# Designing a nanobody against a DUF1952 protein

The target is a DUF1952 domain-containing protein from Chloroflexota.

Target sequence: MFERIVRGIPLWLFREYIEQIGAEGKDDGWLHGEGWRARLTQIEDFEIGSLRVGQVRLEFEGEADSVAGAMAALEPKLMRGGG

Starting nanobody, numbered sequentially rather than by an antibody scheme: QVQLQESGGGVVGPGGSLRLACAFSGRTSIGYIVAWFRQTPGEERDFVAAINWPDGATSYGDFVEGRFTITRDNAKNTVNLQMNFLKPEDTADYYCAALSFFGNSNEFDYWGQGTQVTVSS

The two are predicted to dock like this:
């Protein structure tokens, strides 16, 4: 299991990006790709003073090389679409 | 990997002004929120000011009382803290911090080494 907190991207767009790299949703709450699966959880916002930023927990499970490949494909999308 | 470098600290008299800068170097990714904190020896770190890099929204600690202004400069890759009407109680080490787009905790991911501000008569 690999876990990351990703900030500044809405859950629906994050899910869309994971589907674009080859995942399909199942009834178990996971997005399934070849050799891996991912789960997105909306978590409590990061706060400092009056500022808030949304946070999504990304969980990856699967074969180490498959997870690494999926993450490498995903990161550029998250940085461009985090607006 | 992002590195933060503070500058602009120094010694001023009461009522004086200083302008601090926090420069980002290393990787090209910019922190999502950039903030200033201050600390005196033996005390906990106090929140001074923060700016949301994407939209420029700001927040200030209560003790600032309109005396400080945080701004961003995209061209120079810096965040600045203009400090006016400085008081002796503003004497502290000032640190900048950045919240990255990716993280593993609910804390700021990068910190500078600090710059000393001393307000004395």

All structures here are predicted, and every verdict on binding is computed from them rather than measured.

## CDR3 and its neighbours at the target's strands

Binder Phe108, in CDR3, rests against target Phe46 and Ile48. What does Phe108Thr do?

Result: It scores far below the starting design, which remains the current lead. The variant cannot be placed reliably on the target, which suggests that a small polar side chain cannot replace the ring on this hydrophobic patch.

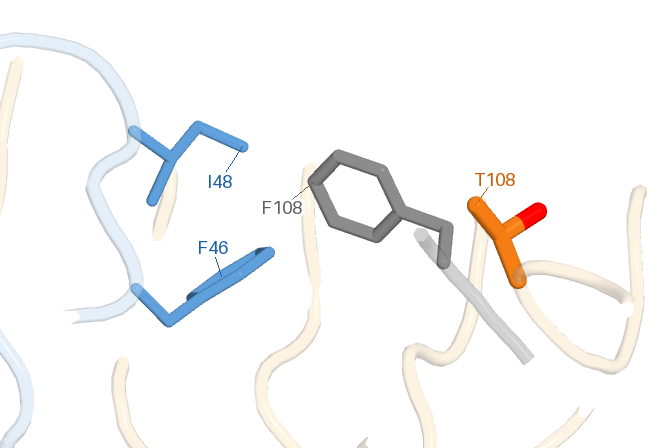
Phe108Thr is shown with the old side chain gray, the new one orange, and target Phe46 and Ile48 blue. Dashes in these pictures mark polar contacts in a single prediction; only those that persist from model to model count as bonds in the text.

In CDR2, Ser59 lies along target residues 49–51 and hydrogen-bonds to Ser50. In CDR3, Phe101 touches target Val6, Arg7, Leu78 and Met79, while Gly103 pairs with target Ile5 through the backbone. How does Ser59Gly + Phe101Asn + Gly103Ser fare?

Result: The combination is expected to help and becomes the current lead. Asn101 retains a backbone pairing with target Arg7, and Ser103 adds a hydrogen bond to that arginine. Gly59 may let the target's loop approach, since binder Tyr60 now bonds to Ser50 through its backbone. No mutation can be credited alone.

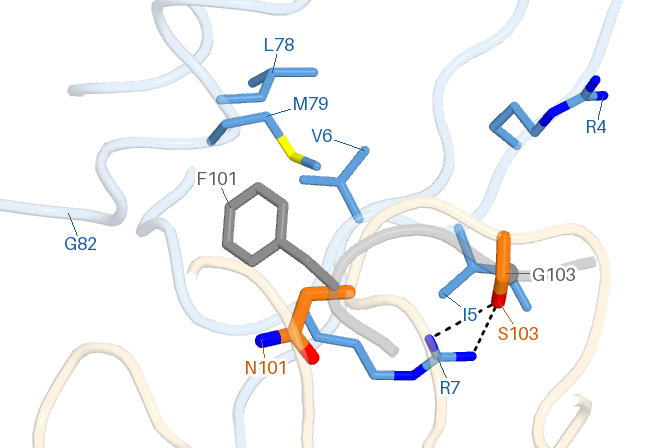
Phe101Asn and Gly103Ser appear beside target Ile5, Arg7, Leu78 and Met79.

CDR3's Phe102 now sits between a target strand (Arg4, Val6) and helix (Met71, Leu78). What follows from Phe102Ile?

Result: This variant scores above the current lead and replaces it. Ile102 exchanges target Met71 for Met79, and its compact, branched shape probably suits the hydrophobic groove.

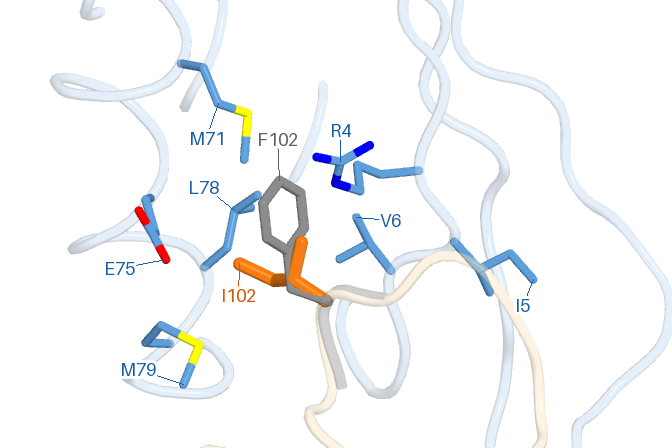
Phe102Ile lies among target Val6, Met71, Leu78 and Met79.

Tyr32 in CDR1 touches target Met79, Asn52 in CDR2 touches target Val53, and Ile102 occupies the groove. What about Tyr32Leu + Asn52Phe + Ile102Phe?

Result: It is predicted to be very harmful. Phe52 reaches target Arg7 and Gly8, but Leu32 and Phe102 both miss target Met79. Binder Ser103 also loses its pairing with target Ile5, so CDR3 may be displaced.

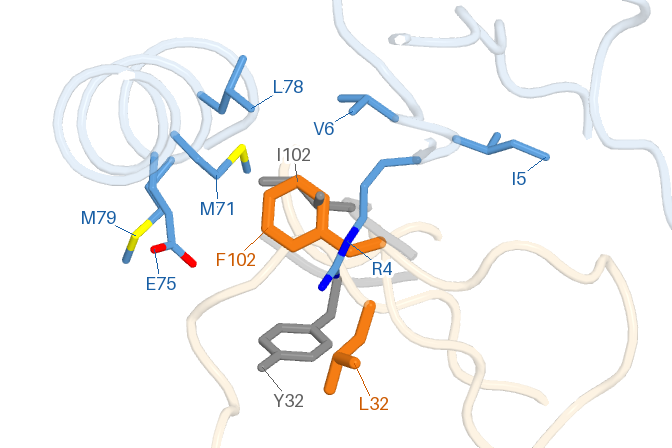
Ile102Phe and Tyr32Leu are drawn with target Arg4, Val6, Leu78 and Met79.

Within CDR3, Asn106 and the backbone of Ser100 hydrogen-bond to target Arg7, and Asn106 also meets target Phe46. How does Ser100Trp + Asn106Lys compare?

Result: The pair scores far below the current lead. Trp100 reaches target Met79, but Lys106 gives up the Arg7 bond. A positive charge near that arginine is one plausible cost.

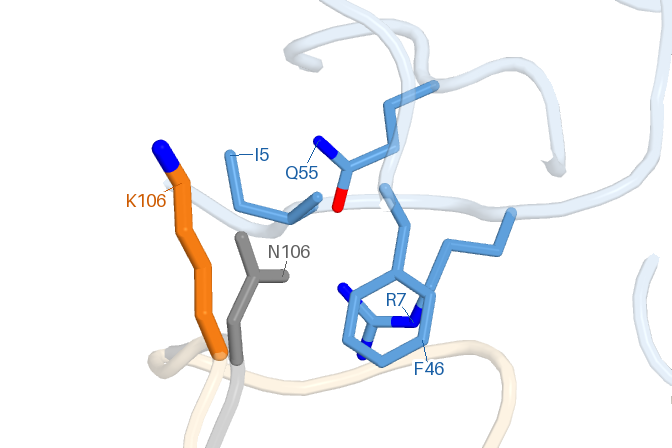
Asn106Lys is shown near target Arg7, Phe46 and Gln55.

Binder Gly59 grazes target Ser50 and Leu51, while Asn101 and Ser103 bond to the strand carrying target Ile5 and Arg7. What happens when Gly59Ser + Asn101Phe + Ser103Gly restores the starting residues?

Result: The reversal is expected to hurt. Ser59 regains its loop contacts, but Tyr60 releases target Ser50 and position 103 loses its Arg7 bond. The earlier trio thus appears useful alongside Ile102 too.

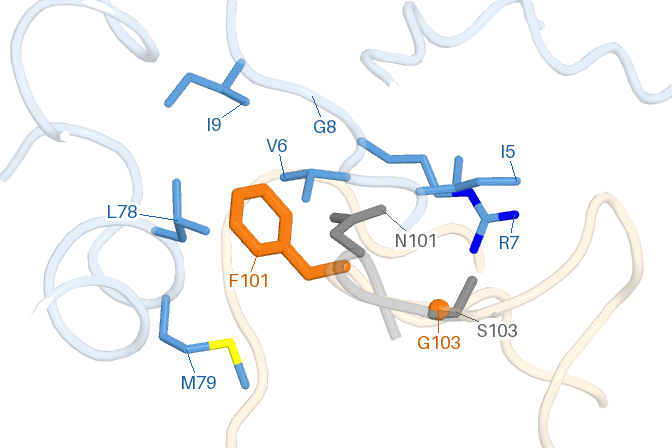
Asn101Phe and Ser103Gly appear with target Ile5, Val6 and Arg7.

Binder Asn52 contacts target Val53, and Asn104 in CDR3 leans on and hydrogen-bonds to target Arg4. What does Asn52Ser + Asn104Thr bring?

Result: It is predicted to be helpful and becomes the current lead. Ser52 makes little contact, and Thr104 touches Arg4 without the bond. The benefit may be indirect, as binder Pro54 now meets target Gly8 and Asn101 gains another bond to the backbone of target Arg7.

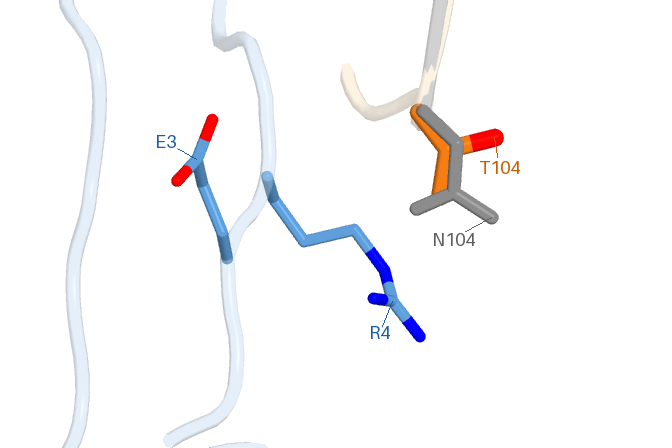
Asn104Thr sits beside target Glu3 and Arg4.

## The Met79 helix and the Ser50 loop

Ala50 in CDR2 skims target Ile48 and Leu51, and Asn101 bonds twice to the backbone of target Arg7. How does Ala50Met + Asn101Glu fare?

Result: This pair is expected to hurt greatly. Met50 adds hydrophobic packing, yet Glu101 keeps only the backbone pairing, and Tyr60 loses its pairing with target Ser50. The extra packing apparently cannot offset the disturbed bonds.

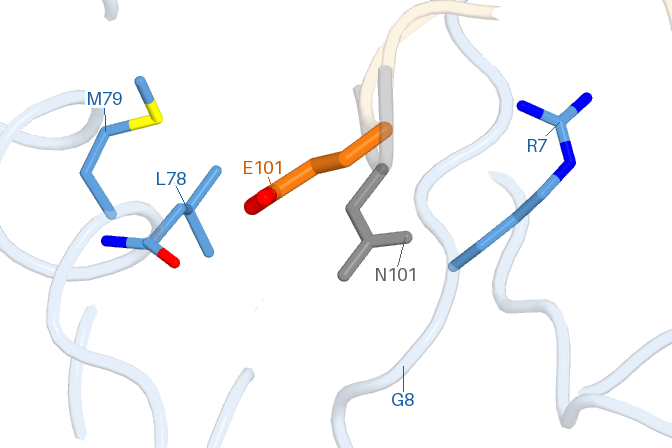
Asn101Glu is drawn with target Arg7, Gly8, Leu78 and Met79.

Binder Tyr32 lies against target Met79. What is the effect of Tyr32Asp?

Result: The variant scores far below the current lead. Asp32 leaves Met79 and only brushes target Arg7, while Asn101 loses a bond to that arginine. A short, charged side chain is probably a poor partner for methionine.

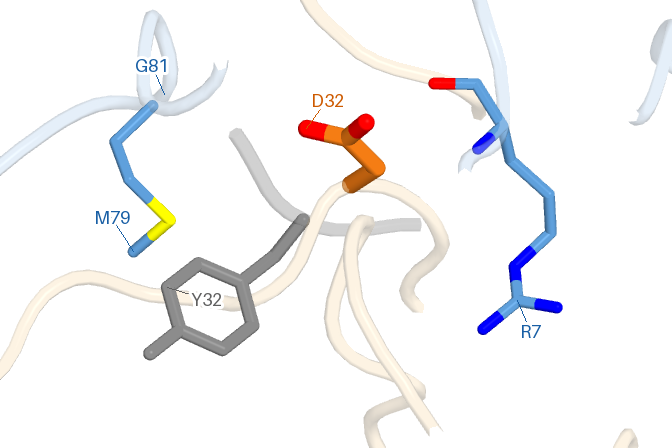
Tyr32Asp appears with target Arg7, Met79 and Gly81.

Binder Gly59 borders the target's Ser50 loop, Ser103 bonds to target Ile5 and Arg7, and Thr104 touches target Arg4. What about Gly59Ser + Ser103Thr + Thr104Ser?

Result: Together they are predicted to be very harmful. Thr103 preserves both bonds, but Ser104 hardly reaches Arg4. Ser59 again bonds to target Ser50 as Tyr60 lets go, possibly an unfavorable exchange.

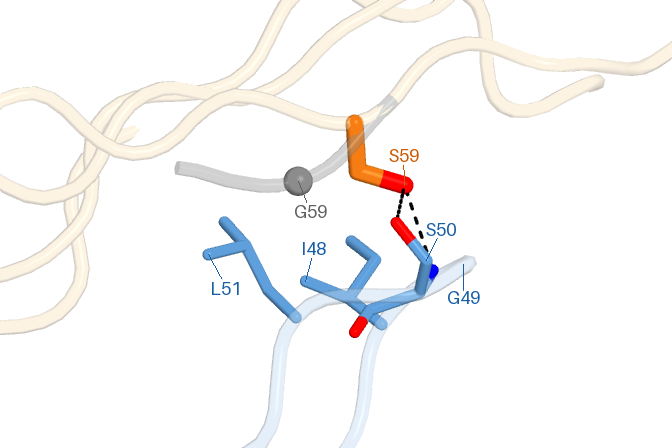
Gly59Ser is shown by target Gly49, Ser50 and Leu51.

Ile33 in CDR1 contacts target Phe46 and Val53, and Ile102 now contacts target Arg4, Met71, Glu75, Leu78 and Met79. How does Ile33Leu + Ile102Leu compare?

Result: It scores below the current lead. Leu33 loses Val53, and Leu102 loses Leu78 and Met79. Because leucine and isoleucine are the same size, branching likely matters at one or both sites.

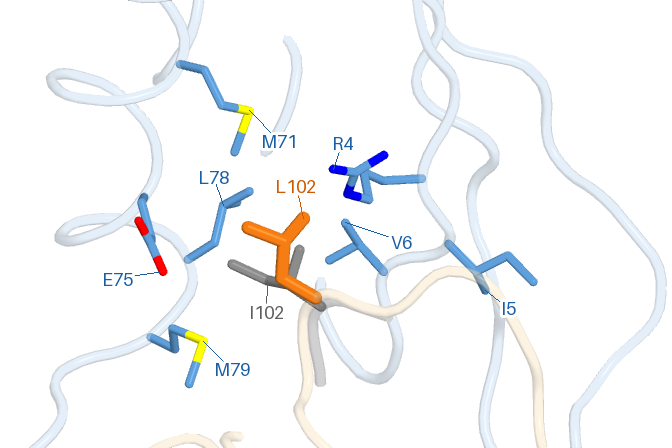
Ile102Leu lies among target Arg4, Met71, Glu75, Leu78 and Met79.

Ile30 in CDR1 lightly touches target Met79 and Arg80. What does Ile30Lys do?

Result: It is predicted to be harmless but brings no gain, so the current lead stays. Lys30 has no lasting contact, consistent with a peripheral position. Binder Tyr32 also leaves Met79, so that contact alone seems unable to explain the effect of Tyr32Asp.

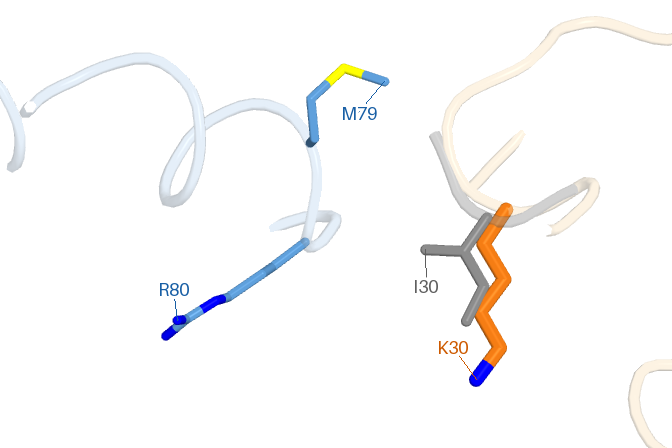
Ile30Lys is drawn near target Met79 and Arg80.

CDR1's Ile30 and Gly31 both graze target Met79, as Gly59 does target Ser50 and Leu51. What follows from Ile30Ala + Gly31Gln + Gly59Phe?

Result: The trio is expected to hurt severely. Gln31 reaches Met79 and Phe59 reaches Leu51, but binder Tyr32, Pro54 and Tyr60 each lose an interaction. Replacing the glycines may shift how the nanobody sits.

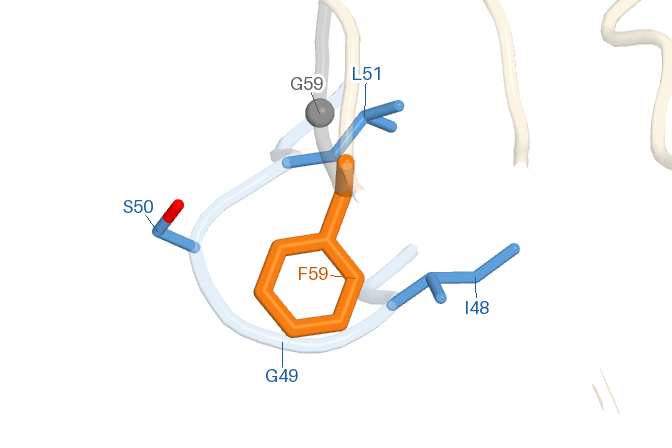
Gly59Phe appears beside target Ser50 and Leu51.

Binder Gly59 makes faint contact with the target's Ser50 loop, and Ile102 spans the groove from target Arg4 to Met79. How does Gly59Glu + Ile102Phe fare?

Result: This variant scores far below the current lead. Glu59 hydrogen-bonds to Ser50, but framework Phe47 loses target Gly49, and Phe102 misses target Glu75 and Met79. That fits the earlier preference for isoleucine, though either mutation could contribute.

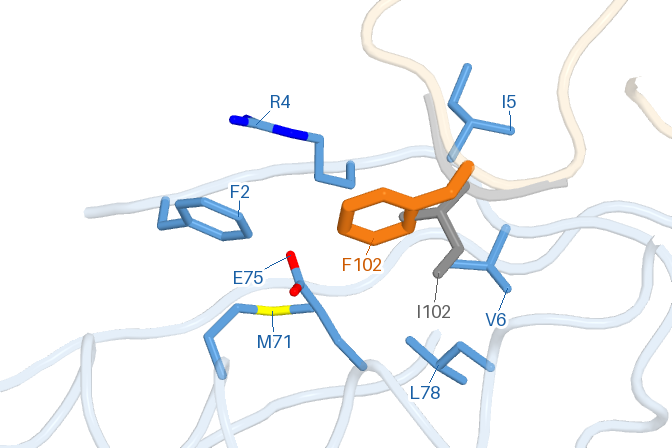
Ile102Phe is shown with target Arg4, Val6, Met71 and Leu78.

## The target's arginines and hydrophobic patches

Binder Gly31 skims target Met79, Ala50 skims target Ile48 and Leu51, and Thr104 rests on target Arg4. What does Gly31Trp + Ala50Val + Thr104Glu do?

Result: It is predicted to be harmful. Trp31 meets target Gly81, Val50 presses against Ile48 and Leu51, and Glu104 forms a salt bridge with Arg4. Losses at binder Tyr32, Pro54 and Tyr60 may outweigh these additions.

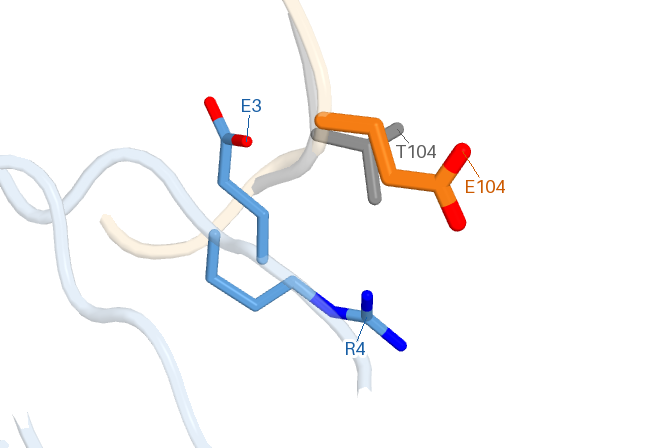
Thr104Glu sits next to target Glu3 and Arg4.

Binder Gly59 brushes target Ser50 and Leu51, while Asn101 holds the backbone of target Arg7. What about Gly59Pro + Asn101Asp?

Result: The pair scores below the current lead. Pro59 lies along the loop and Asp101 forms a salt bridge with target Arg80, but the side-chain bond to Arg7 disappears. Binder Tyr32, Phe47 and Pro54 lose contacts too, suggesting a poorer overall fit.

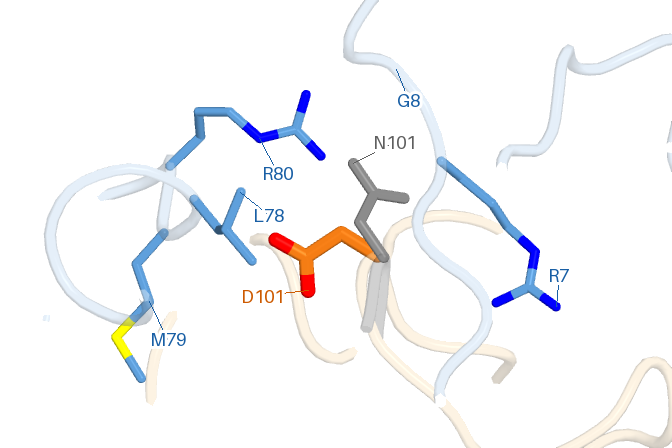
Asn101Asp is drawn with target Arg7 and Arg80.

In CDR2, Pro54 touches target Gly8 and Ala57 grazes target Leu51, while CDR3's Leu99 contacts target Arg7 and Phe46. How does Pro54Thr + Ala57Pro + Leu99Ile compare?

Result: These mutations are expected to hurt. Pro57 and Ile99 keep the same partners, Thr54 loosens from Gly8 as binder Trp53 reaches it, and Asn101 moves a bond from target Arg7 to Leu78. Such small shifts give no clear explanation.

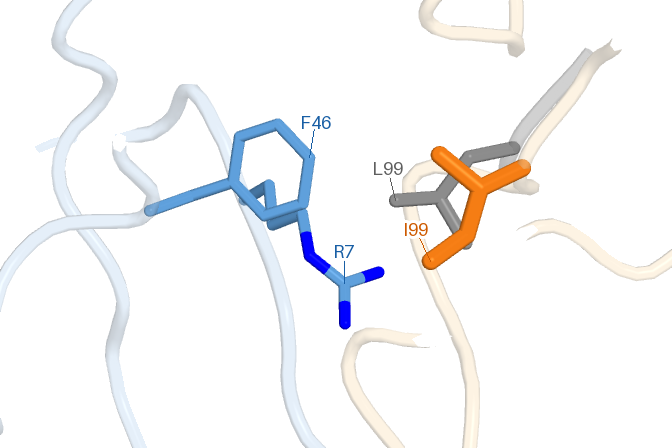
Leu99Ile appears beside target Arg7 and Phe46.

Binder Tyr32 touches target Met79, Ile102 fills the groove, and Asn106 contacts target Arg7 and Phe46. What follows from Tyr32Phe + Ile102Trp + Asn106Asp?

Result: The variant is predicted to be very harmful. Trp102 reaches target Leu58 and Leu74, and Asp106 forms a salt bridge with Arg7. However, Phe32 has no stable partner and Asn101 loses its backbone pairing with Arg7, perhaps because the bulky ring displaces CDR3.

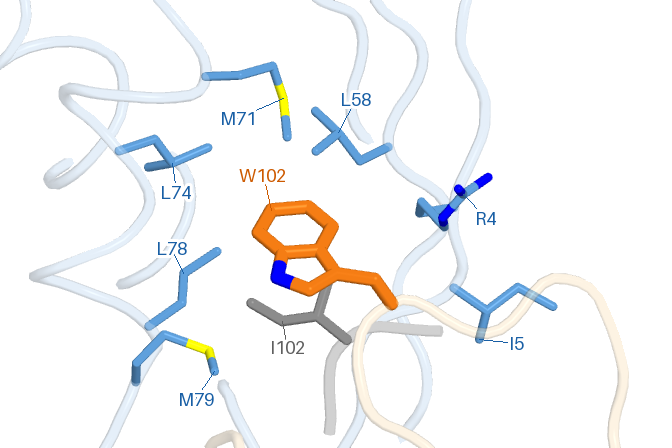
Ile102Trp lies among target Leu58, Met71, Leu74 and Leu78.

Binder Leu99 touches target Arg7 and Phe46, and Phe108 covers target Phe46 and Ile48. What does Leu99Phe + Phe108Ile do?

Result: It scores far below the current lead. Phe99 takes up Phe46 and Ile48 but leaves Arg7, and Ile108 makes no consistent contact. Together with Phe108Thr, this suggests that the ring is best kept at 108.

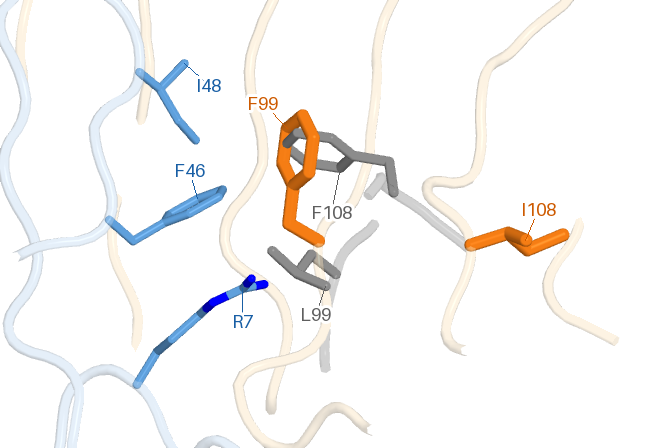
Leu99Phe and Phe108Ile are shown with target Arg7, Phe46 and Ile48.

## The whole interface

The best design carries Asn52Ser + Ser59Gly + Phe101Asn + Phe102Ile + Gly103Ser + Asn104Thr. It scores far above the starting nanobody, and its interface is predicted with confidence.

Final sequence: QVQLQESGGGVVGPGGSLRLACAFSGRTSIGYIVAWFRQTPGEERDFVAAISWPDGATGYGDFVEGRFTITRDNAKNTVNLQMNFLKPEDTADYYCAALSNISTSNEFDYWGQGTQVTVSS

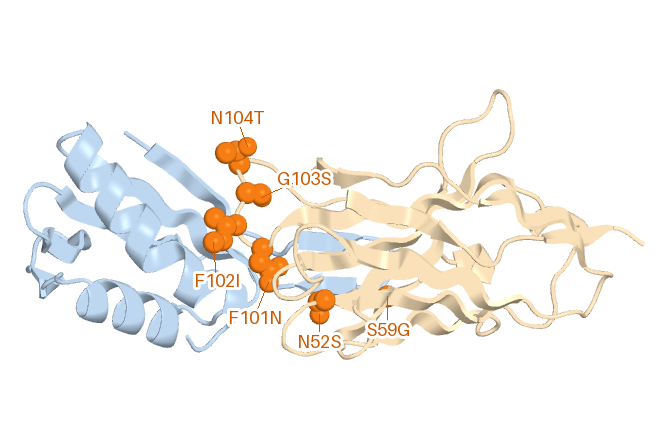
The final complex shows the target in pale blue and the binder in pale orange, with mutated side chains as orange spheres.

The predictions favor a CDR3 that pairs its backbone with target Ile5 and Arg7 and surrounds that arginine with neutral polar side chains: Asn101, Ser103 and Asn106. They prefer isoleucine at 102 for the groove between strand and helix, and the ring of Phe108 over target Phe46 and Ile48, a patch also contacted by binder Ile33, Phe37, Phe47 and Leu99.

Around this core, they favor keeping Tyr32, combining Ser52 with Thr104, and leaving glycine at 59, where neighbouring Tyr60 pairs with target Ser50. They argue against aspartate at 32, nonaromatic replacements at 108 and rings at 102. Added bulk at binder positions 31, 50 and 59 also looks unfavorable, although it appears only in combined mutations. New salt bridges or extra packing are not expected to help when they come at the cost of the existing hydrogen bonds to the target's backbone.